# Shaping an antibody Fv against a bacterial cytochrome c domain

A helical tyrosine, offering both an aromatic face and a hydroxyl, marked this site on a bacterial cytochrome c domain-containing protein. Around it lay glycine-rich loops and several acidic side chains. All structures and binding effects described here were computed as predictions, and none was measured.

Target sequence: MAVGVSQAGKTSVEYGKQLFSDKGLAGSTNDKSCSSCHAQGKGLEKSGKNPKLVAAINQCVTDQLGGEKIDGRSAEIRSLKMYIETLTGPAK

Starting Fv: VH: QVQLQESGPGLVAPSQSLSITCTVSGFSLTDYNVNWVRQPPGKGLEWLGMIKYDGNTFYNSALKSRLSISKDNSKSQVFLKMNSLHTDDTARYYCARRSHSFIAYWGQGTTLTVSS VL: DIVLTQSPASLSASVGETVTITCRASGNVNNFLAWYQQKQGKSPQLLVYYTSFLDDGVPSRFSGSGSGTQYSLKINSLQPDDFGSYYCQHKYSYLITFGGGTKLEIK

In silico complex, binder last:
């Protein structure tokens, strides 16, 4: 079994997916995660192409999740961006 | 550079009230939540509660009736009050802050002894 | 309410050995679990978050794993600096719950 290997904290799609489902993301208190409103990427089909995606993520974290702002250069923000980019659909 | 430091009375009699101050530096209390955690001698860690950047508070339900957390953003201070102290409240009290979604920055802690 | 049960409560080991500490949750904690180290007389320090991610500066001989209700912290090639207490921690929204701890002592 190849399970049980620890990873160093690095920017990744996998880390972004974990953060996306965490109701405690950034100290969040509203009993919501990104996935609570965006299950299976609903509503994020164009978000990976948004040039202001970091600001949009943080506005959602503070306003909807009740969490702290996340540093725009952090592994957390980069990982959330990477994950959201995997959810972006084909261009129309 | 993120630092938290607790200060408190050290020794308090049963039935009286505790007041502990957490002084923070390297970050603003308007940007980050602060958590309180205690540890009785030789025992494990117990989360007490949290004050959010916006001032809202959340408490461990077992202790909620006796706890009050407040802050002064301009002084970079967070205050823990606990009423009706018992000898079982003897513990080291910490204030703490997250780095990611989990607590990573801890104060040194201050010891409270509740004794006659 | 989630209860975290750590085992063993106490463990003796020699420098150079590999040890594993477990944390069992009373319900599925969905990998929202961390591990902390606390050396005698010091504050807790975060080691592992989200089950398997090492905090900055934590040596790679530490590793976390698990899913559902069963989680483990493994320490390869124990060093003298590794002796102390270890706590698992679960979070759900604003709620934080710690395990009872495991004391790792030098043999």
């Amino acid at each position: 079994m190849a399970v049980g290997v620890s990873q160093a904290g690095k920017t990744s799609v996998e880390y972004g997916k974990q953060l996306f489902s965490d109701k405690g993301l950034a100290g969040s208190t509203n009993d919501k995660s990104c996935s609570s409103c965006h299950a299976q990427g609903k509503g994020l089909e164009k978000s990976g192409k948004n040039p202001k995606l970091v600001a949009a993520i943080n506005q959602c974290v503070t306003d909807q999740l009740g969490g702290e702002k996340i540093d725009g250069r952090s592994a957390e923000i980069r990982s959330l961006k990477m994950y959201i980019e995997t959810l972006t659909g084909p261009a129309k | 550079q993120v630092q938290l430091q607790e200060s408190g009375p050290g020794l308090v009699a049963p039935s009286q009230s505790l007041s502990i101050t957490c002084t923070v530096s390297g970050f603003s209390l308007t940007d980050y939540n602060v958590n309180w955690v205690r540890q009785p001698p030789g025992k494990g860690l117990e989360w007490l509660g949290m004050i959010k950047y916006d001032g809202n508070t959340f408490y461990n339900s077992a202790l909620k009736s006796r706890l009050s957390i407040s802050k002064d953003n301009s002084k970079s201070q967070v205050f823990l009050k606990m009423n009706s102290l018992h000898t079982d409240d003897t513990a080291r009290y910490y204030c703490a802050r997250r780095s990611h979604s989990f607590i990573a920055y801890w104060g040194q802690g201050t010891t409270l002894t509740v004794s006659s | 309410d989630i209860v975290l049960t750590q085992s063993p409560a106490s463990l003796s080991a020699s420098v150079g050995e590999t040890v594993t500490i477990t944390c069992r949750a009373s319900g599925n904690v969905n990998n929202f679990l961390a591990w902390y180290q606390q050396k005698q007389g010091k504050s807790p320090q975060l080691l592992v978050y989200y089950t398997s991610f090492l905090d900055d500066g934590v040596p790679s001989r530490f590793s976390g794993s698990g899913s559902g209700t069963q989680y483990s912290l493994k320490i390869n090639s124990l060093q003298p600096d590794d002796f102390g207490s270890y706590y698992c921690q679960h979070k759900y929204s604003y709620l934080i719950t710690f395990g009872g701890g495991t004391k790792l002592e030098i043999k």

Numbering runs sequentially along each chain, not by an antibody scheme. Binder residues are marked VH or VL, and unmarked residues belong to the target.

## Trial 1: VL F32R, L54I and Y94V

In the starting design, VL Phe32 lay against Asp22 and VL Tyr94 against Thr29. VL Leu54 touched Ser6 and made backbone hydrogen bonds with Gln7 and Gly9.

In complex with the target, this variant was predicted to be strongly affinity-reducing. It could not be placed reliably. Removing aromatic rings may have cost more than an arginine near Asp22 could repay.

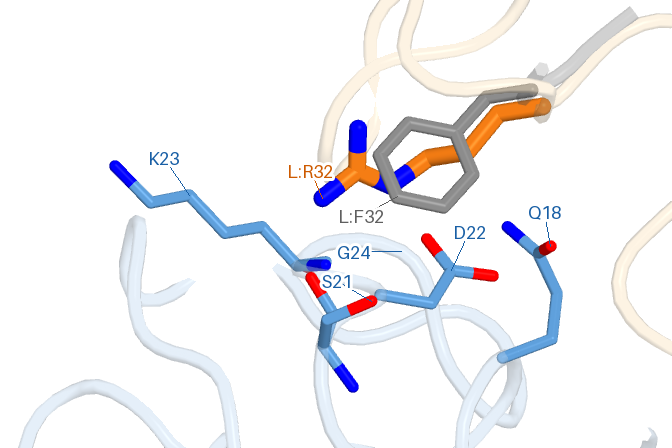
VL F32R, overlaid on the earlier pose near Gln18, Asp22 and Lys23, with the old side chain gray, the new one orange and target residues blue. Only one of the repeated predictions is pictured each time, with dashes for its possible hydrogen bonds; the description keeps to bonds found in a majority of the models.

## Trial 2: VH S99F and VL F53Y

VH Ser99, in CDR-H3, had no lasting target contact. VL Phe53, in CDR-L2, rested on Tyr15.

Per the model, the pair probably boosted affinity, and both mutations were carried forward. VH Phe99 reached Asp71, Arg73 and Ser74, while VL Tyr53 kept Tyr15, added Lys10 and hydrogen-bonded to Ser12. The pose shifted: VH Asp31 engaged Lys69, and hydrogen bonds to the Ala26 and Gly67 backbones were lost. Extra buried surface and the new hydroxyl could each have helped.

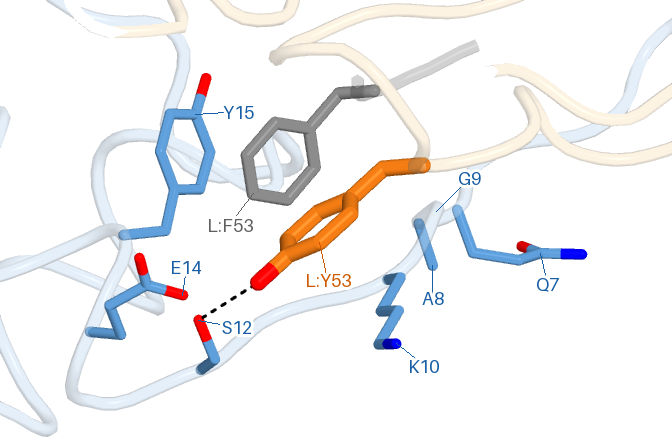
VL F53Y beside Lys10, Ser12 and Tyr15.

## Trial 3: VH F58Y and H100N

VH Phe58 touched Thr29. VH His100 sat against Ser74 and Ala75, with hydrogen bonds to Tyr15 and the Ala75 backbone.

Predicted affinity stayed about the same, so neither mutation was kept. VH Tyr58 still touched Thr29, and VH Asn100 bonded to the Ala75 and Glu76 backbones but let go of Tyr15. The polar gains and losses may have balanced.

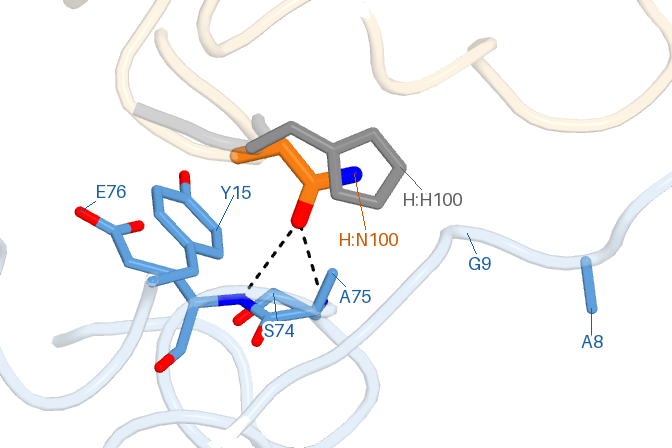
VH H100N near Tyr15, Ala75 and Glu76.

## Trial 4: VH F99I, VH Y105W and VL Y53I

VH Phe99 covered Asp71, Arg73 and Ser74, and VH Tyr105 grazed Arg73. VL Tyr53 met Lys10, Ser12 and Tyr15.

Built from the best design so far, this variant was the far weaker binder in the prediction. No dependable complex emerged. Branched isoleucine may be a poor substitute for a flat ring, and it cannot hydrogen-bond to Ser12 through its side chain.

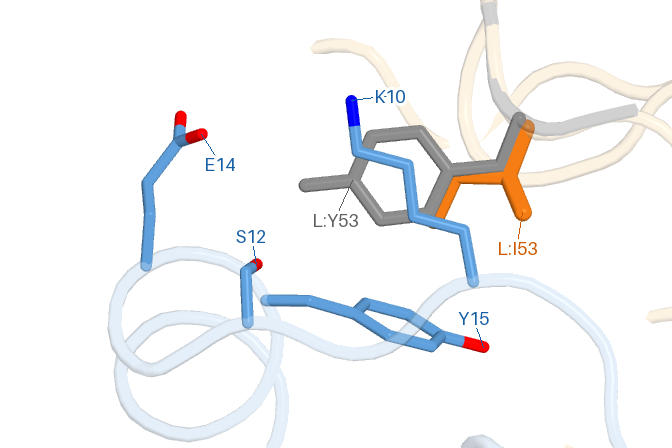
VL Y53I, overlaid on the earlier pose, with Lys10, Ser12 and Tyr15.

## Trial 5: VH Y53W and S101M

VH Tyr53, in CDR-H2, bonded to the Thr62 backbone and lay along Gly66 to Glu68. VH Ser101 hydrogen-bonded to Tyr15 and Glu76.

The computed effect was a large loss of affinity. VH Trp53 bonded to the Gly66 and Gly67 backbones but left Thr62. VH Met101 reached Leu19 and Leu25, keeping only its backbone bond to Glu76, and VH His100 lost its bond to Tyr15. The added hydrophobic contact apparently did not make up for the polar losses.

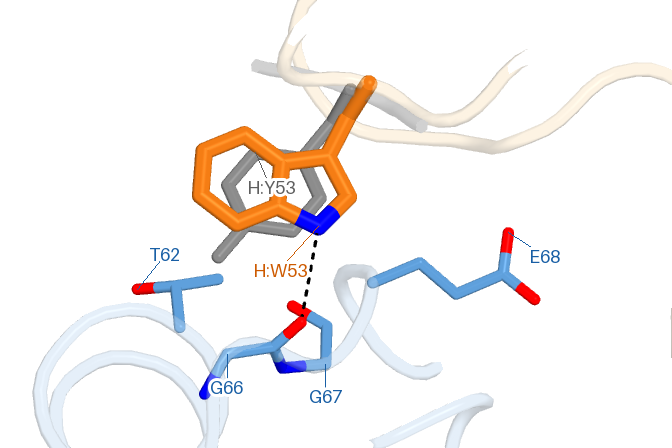
VH Y53W beside Thr62, Gly66, Gly67 and Glu68.

## Trial 6: VH F99N and H100L

These CDR-H3 neighbors shared a stretch of target: VH Phe99 touched Asp71, Arg73 and Ser74, and VH His100 met Tyr15, Ser74 and Ala75.

Per the model, the pair probably lowered affinity sharply, and the binding geometry was uncertain. Swapping the polar and nonpolar positions plausibly sacrificed both the ring's coverage and a hydrogen bond to target backbone.

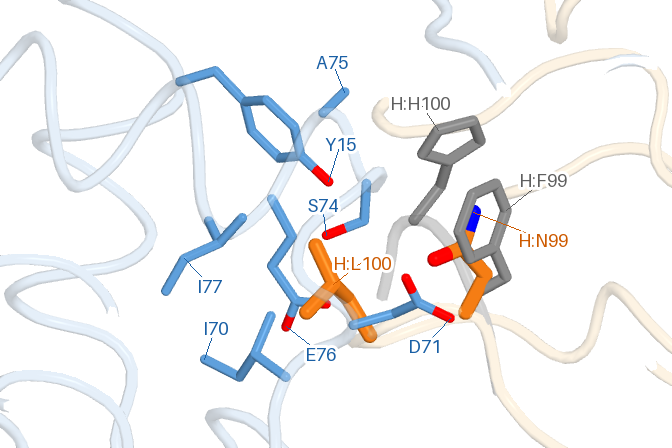
VH F99N and H100L, overlaid on the earlier pose, near Asp71, Ser74 and Ala75.

## Trial 7: VH Y53W, VH R98K and VL Y94L

VH Tyr53 lay against Thr62 and Gly66 to Glu68, and VL Tyr94 against Thr29. VH Arg98 touched Ala26 and formed salt bridges with Glu68 and Glu76.

Predicted affinity fell steeply, with no trustworthy pose. Lysine keeps the charge but may not span both glutamates as arginine's broad guanidinium can. VH Y53W, shared with trial 5, was also a suspect.

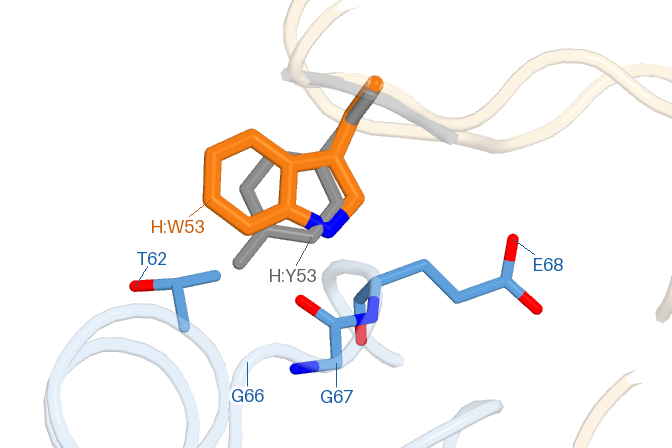
VH Y53W with Thr62 and Gly66 to Glu68.

## Trial 8: VH N33V, VH F99L and VL Y49T

VH Asn33 contacted Glu68, and VH Phe99 lay over Asp71, Arg73 and Ser74. The framework residue VL Tyr49 touched Gly9, Tyr15 and Ala75 and bonded to the Lys10 backbone.

Against the best design so far, this variant was modelled as much the weaker binder, and it found no settled position. Threonine was probably too short to stand in for the tyrosine, although the other mutations may have mattered as much.

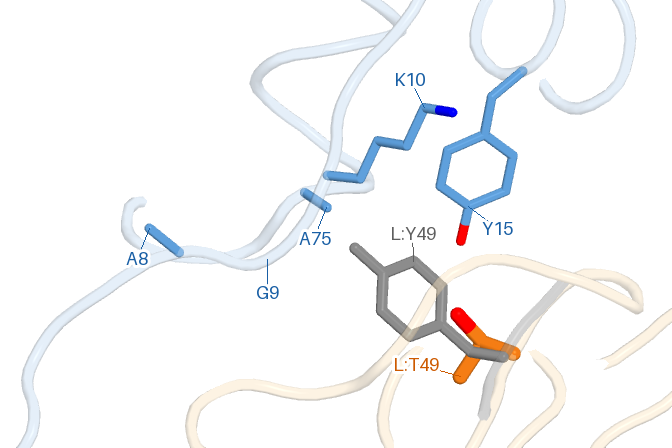
VL Y49T, overlaid on the earlier pose, among Gly9, Lys10, Tyr15 and Ala75.

## Trial 9: VH Y32R, R97K and S101M

VH Tyr32 touched Lys69 and Asp71. VH Arg97 paired with Asp71 but sat close to the like-charged Arg73, and VH Ser101 bonded to Tyr15 and Glu76.

The combination was predicted to be strongly affinity-reducing, and its contacts could not be read reliably. Another positive charge near Lys69 may have been unwelcome, and methionine again removed the hydroxyl at VH 101.

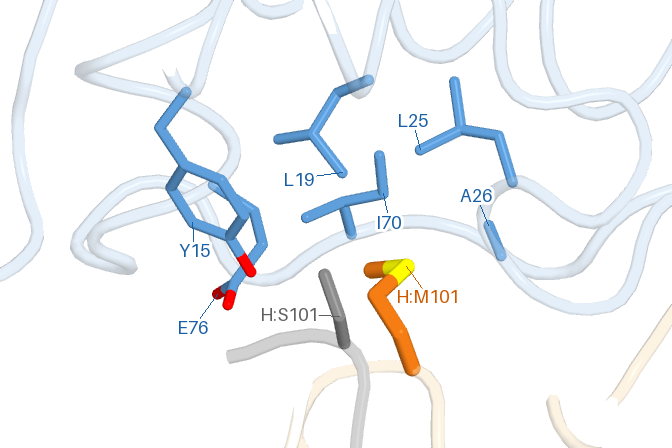
VH S101M near Tyr15, Leu19, Leu25 and Glu76.

## Trial 10: VH D31L, R98Q and H100R

VH Asp31 had a salt bridge and a backbone bond with Lys69. VH Arg98 bridged Glu68 and Glu76, and VH His100 met Tyr15, Ser74 and Ala75.

The model suggested a much lower affinity and gave no credible arrangement. Neither leucine nor glutamine can form a salt bridge, so lost charge pairing was a likely cause.

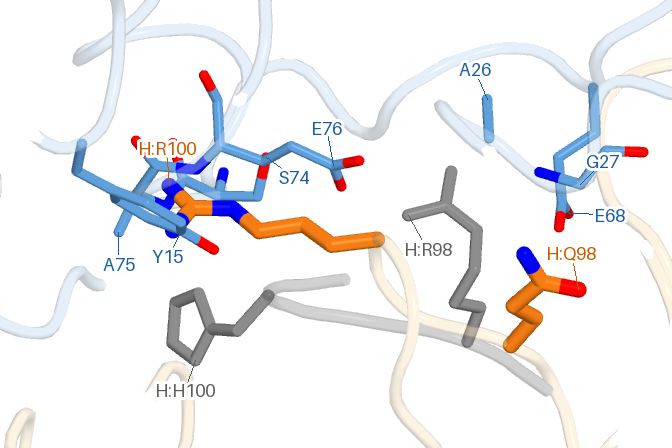
VH R98Q and H100R, overlaid on the earlier pose, near Glu68, Ala75 and Glu76.

## Trial 11: VH R98N and VL S93Y

VH Arg98 lay against Ala26 and paired with Glu68 and Glu76. VL Ser93, in CDR-L3, bonded to the Ser28 backbone.

Predicted affinity dropped a long way, and the pose was unresolved. Short, neutral asparagine presumably could not serve the glutamates, though a bulky tyrosine at VL 93 might also have crowded the target loop.

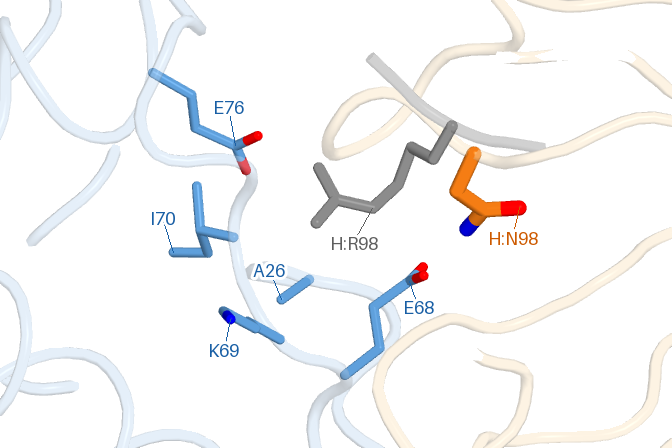
VH R98N, overlaid on the earlier pose, with Ala26, Glu68 and Glu76.

## Trial 12: VH H100N, VH S101T and VL S93G

VH His100 met Tyr15, Ser74 and Ala75, VH Ser101 bonded to Tyr15 and Glu76, and VL Ser93 to the Ser28 backbone.

This variant was the stronger predicted binder and became the best design so far, with all three mutations kept. VH Asn100 bonded to the backbones of Ala8, Ala75 and Glu76 and held Tyr15 through its own backbone. VH Thr101 retained the Tyr15 bond and its backbone bond to Glu76. VL Gly93 only brushed Gly24, while VL Tyr94 gained Gly27.

VH H100N had brought no gain alongside VH F58Y in trial 3, so the benefit may have depended on its new partners.

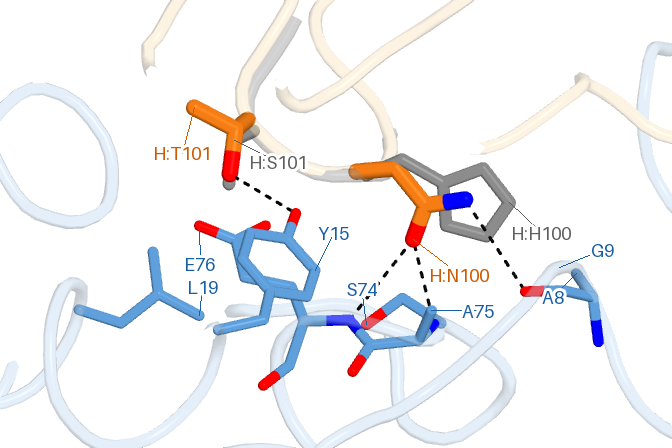
VH H100N and S101T among Ala8, Tyr15, Ala75 and Glu76.

## Trial 13: VH F58Y and VL N31S

VH Phe58 rested on Thr29, and VL Asn31 grazed Glu14.

The pair was computed to be roughly affinity-neutral and was not kept. VH Tyr58 preserved the Thr29 contact, and VL Ser31 had no steady partner. As in trial 3, the added hydroxyl seemed to find nothing to do.

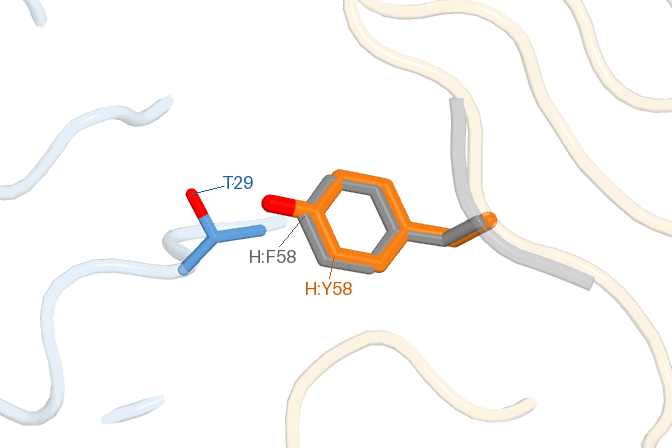
VH F58Y beside Thr29.

## Trial 14: VH Y53S, VH N100G and VL Y50G

VH Tyr53 lay along Thr62 and Gly66 to Glu68, and VH Asn100 bonded to Ala8, Tyr15, Ala75 and Glu76. VL Tyr50 bonded to Glu14 and touched Tyr15 and Gln18.

Per the model, affinity probably fell greatly, and no convincing complex formed. Trimming these side chains likely stripped contact from several parts of the site at once.

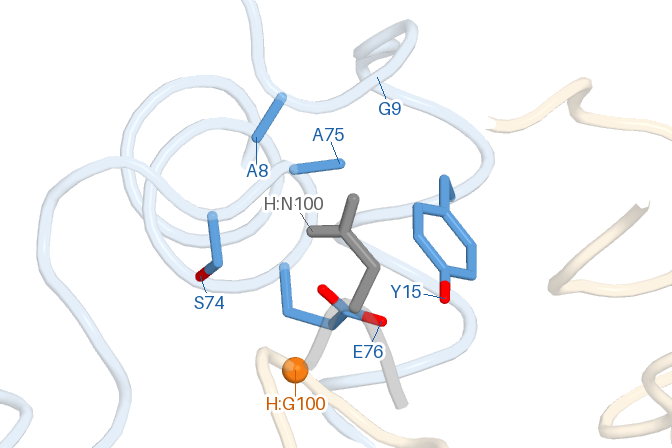
VH N100G near Ala8, Tyr15, Ala75 and Glu76.

## Trial 15: VH F99L, VH N100H and VL G93S

VH Phe99 now touched Ala8, Asp71 and Ser74. VH Asn100 bonded to Ala8, Tyr15, Ala75 and Glu76, and VL Gly93 brushed Gly24.

Predicted affinity went far down. VH Leu99 held no steady contact, VH His100 and VL Ser93 only skimmed the target, and VL Tyr94 lost Gly27. Both the histidine and the serine had been present in the earlier best design, which cast suspicion on the leucine, although VH Thr101 had since changed their context.

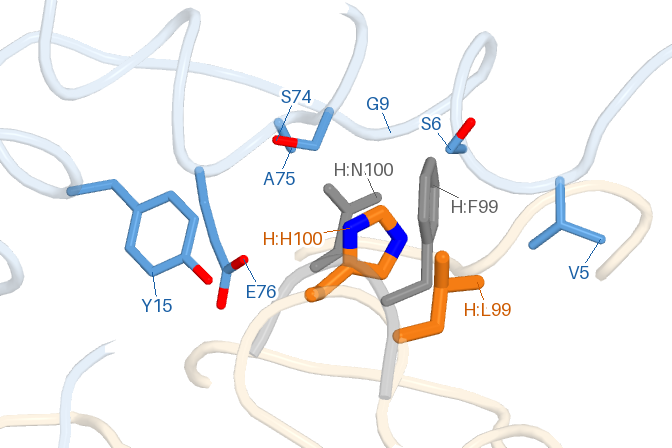
VH F99L and N100H near Tyr15, Ser74, Ala75 and Glu76.

## Trial 16: VH Y32R and VL Y53W

VH Tyr32 touched Lys69. VL Tyr53 lay against Lys10 and Tyr15 and bonded to Ser12.

Relative to the best design so far, this variant was expected to bind far more weakly. VL Trp53 kept Lys10 and Tyr15 but lost Ser12, and VH Arg32 met Glu68 and the Lys69 backbone. The pose shifted, costing VH Asp31 its backbone bond and close contact with Lys69. New hydrogen bonds elsewhere apparently did not compensate.

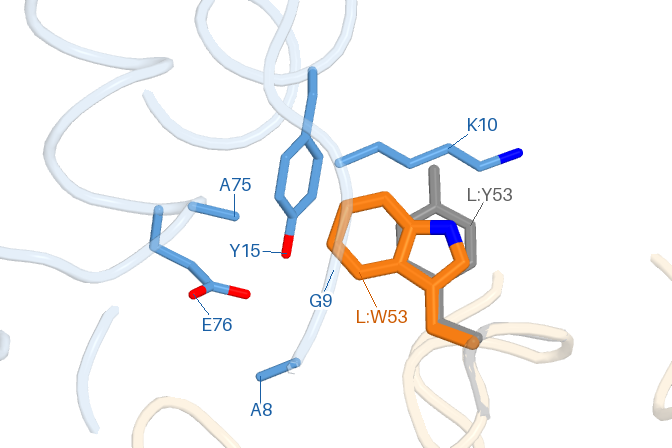
VL Y53W near Lys10 and Tyr15, with the old binder overlaid on the new pose.

## Trial 17: VH D31N, VL Y50N and VL K91Q

VH Asp31 held Lys69, VL Tyr50 met Glu14, Tyr15 and Gln18, and VL Lys91 formed a salt bridge with Asp22.

The variant was predicted to be heavily affinity-reducing, with its placement in doubt. The amides probably could replace neither the ring against the helix nor the charge facing Asp22.

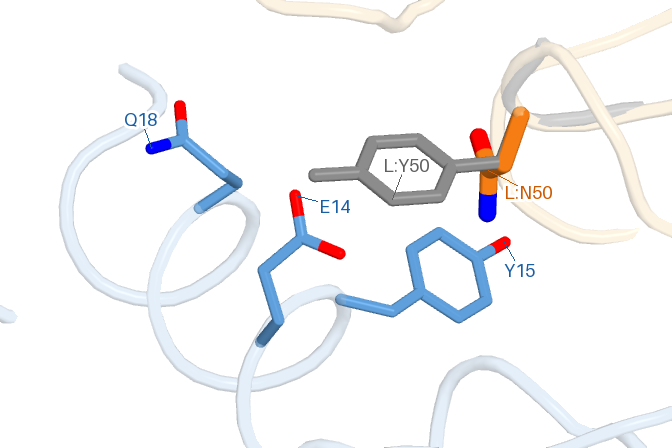
VL Y50N, overlaid on the earlier pose, with Glu14, Tyr15 and Gln18.

## Trial 18: VH F99S, VL D55E and VL Y94N

VH Phe99 touched Ala8, Asp71 and Ser74, and VL Tyr94 lay on Gly27 and Thr29. VL Asp55 had no lasting contact.

The model pointed to a large fall in affinity and offered no reliable pose. The loss of aromatic surface seemed a likelier cause than the conservative change at VL 55.

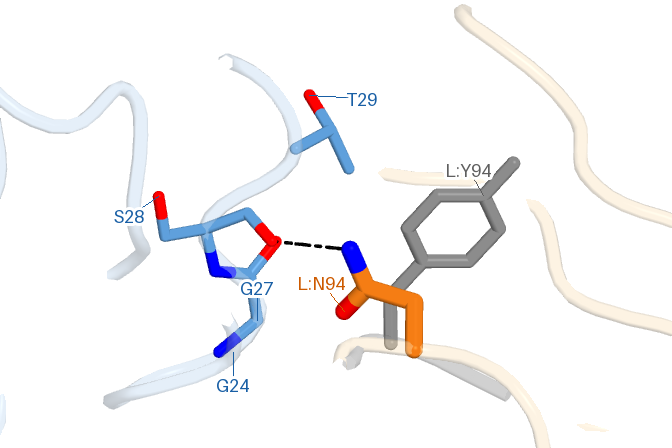
VL Y94N near Gly27, Ser28 and Thr29.

## What this target wants from a binder

The best design overall came from trial 12 and carried VH S99F, H100N and S101T with VL F53Y and S93G. It was predicted to bind far better than the start, with moderate confidence in the interface.

Final Fv: VH: QVQLQESGPGLVAPSQSLSITCTVSGFSLTDYNVNWVRQPPGKGLEWLGMIKYDGNTFYNSALKSRLSISKDNSKSQVFLKMNSLHTDDTARYYCARRFNTFIAYWGQGTTLTVSS VL: DIVLTQSPASLSASVGETVTITCRASGNVNNFLAWYQQKQGKSPQLLVYYTSYLDDGVPSRFSGSGSGTQYSLKINSLQPDDFGSYYCQHKYGYLITFGGGTKLEIK

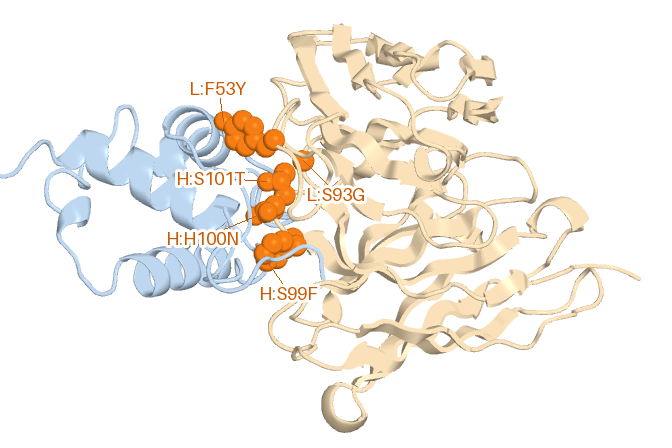
The final complex, with the target pale blue, the binder pale orange and side chains that differ from the start as orange spheres.

Because mutations always came in groups, every single-position preference is an inference. Around Tyr15, the predictions favored tyrosines at VL 49, 50 and 53, whose rings supply surface and whose hydroxyls can reach the Lys10 backbone, Glu14 and Ser12. In CDR-H3 they favored phenylalanine at VH 99, asparagine at VH 100 facing exposed target backbone, and a small hydroxyl side chain at VH 101. Glycine at VL 93 accompanied that arrangement.

The favored designs also kept VH Arg98 between Glu68 and Glu76, VH Arg97 at Asp71, VL Lys91 at Asp22 and VH Asp31 at Lys69. VH Tyr53 and VL Tyr94 covered the target's loops, while VH 58 and VL 31 appeared tolerant of conservative changes.

The predictions argued against replacing VH Arg98, even with lysine, and against trading interface rings for smaller side chains. Extra bulk fared no better: every variant with tryptophan at VH 53 or VL 53, or methionine at VH 101, was predicted to bind far more weakly.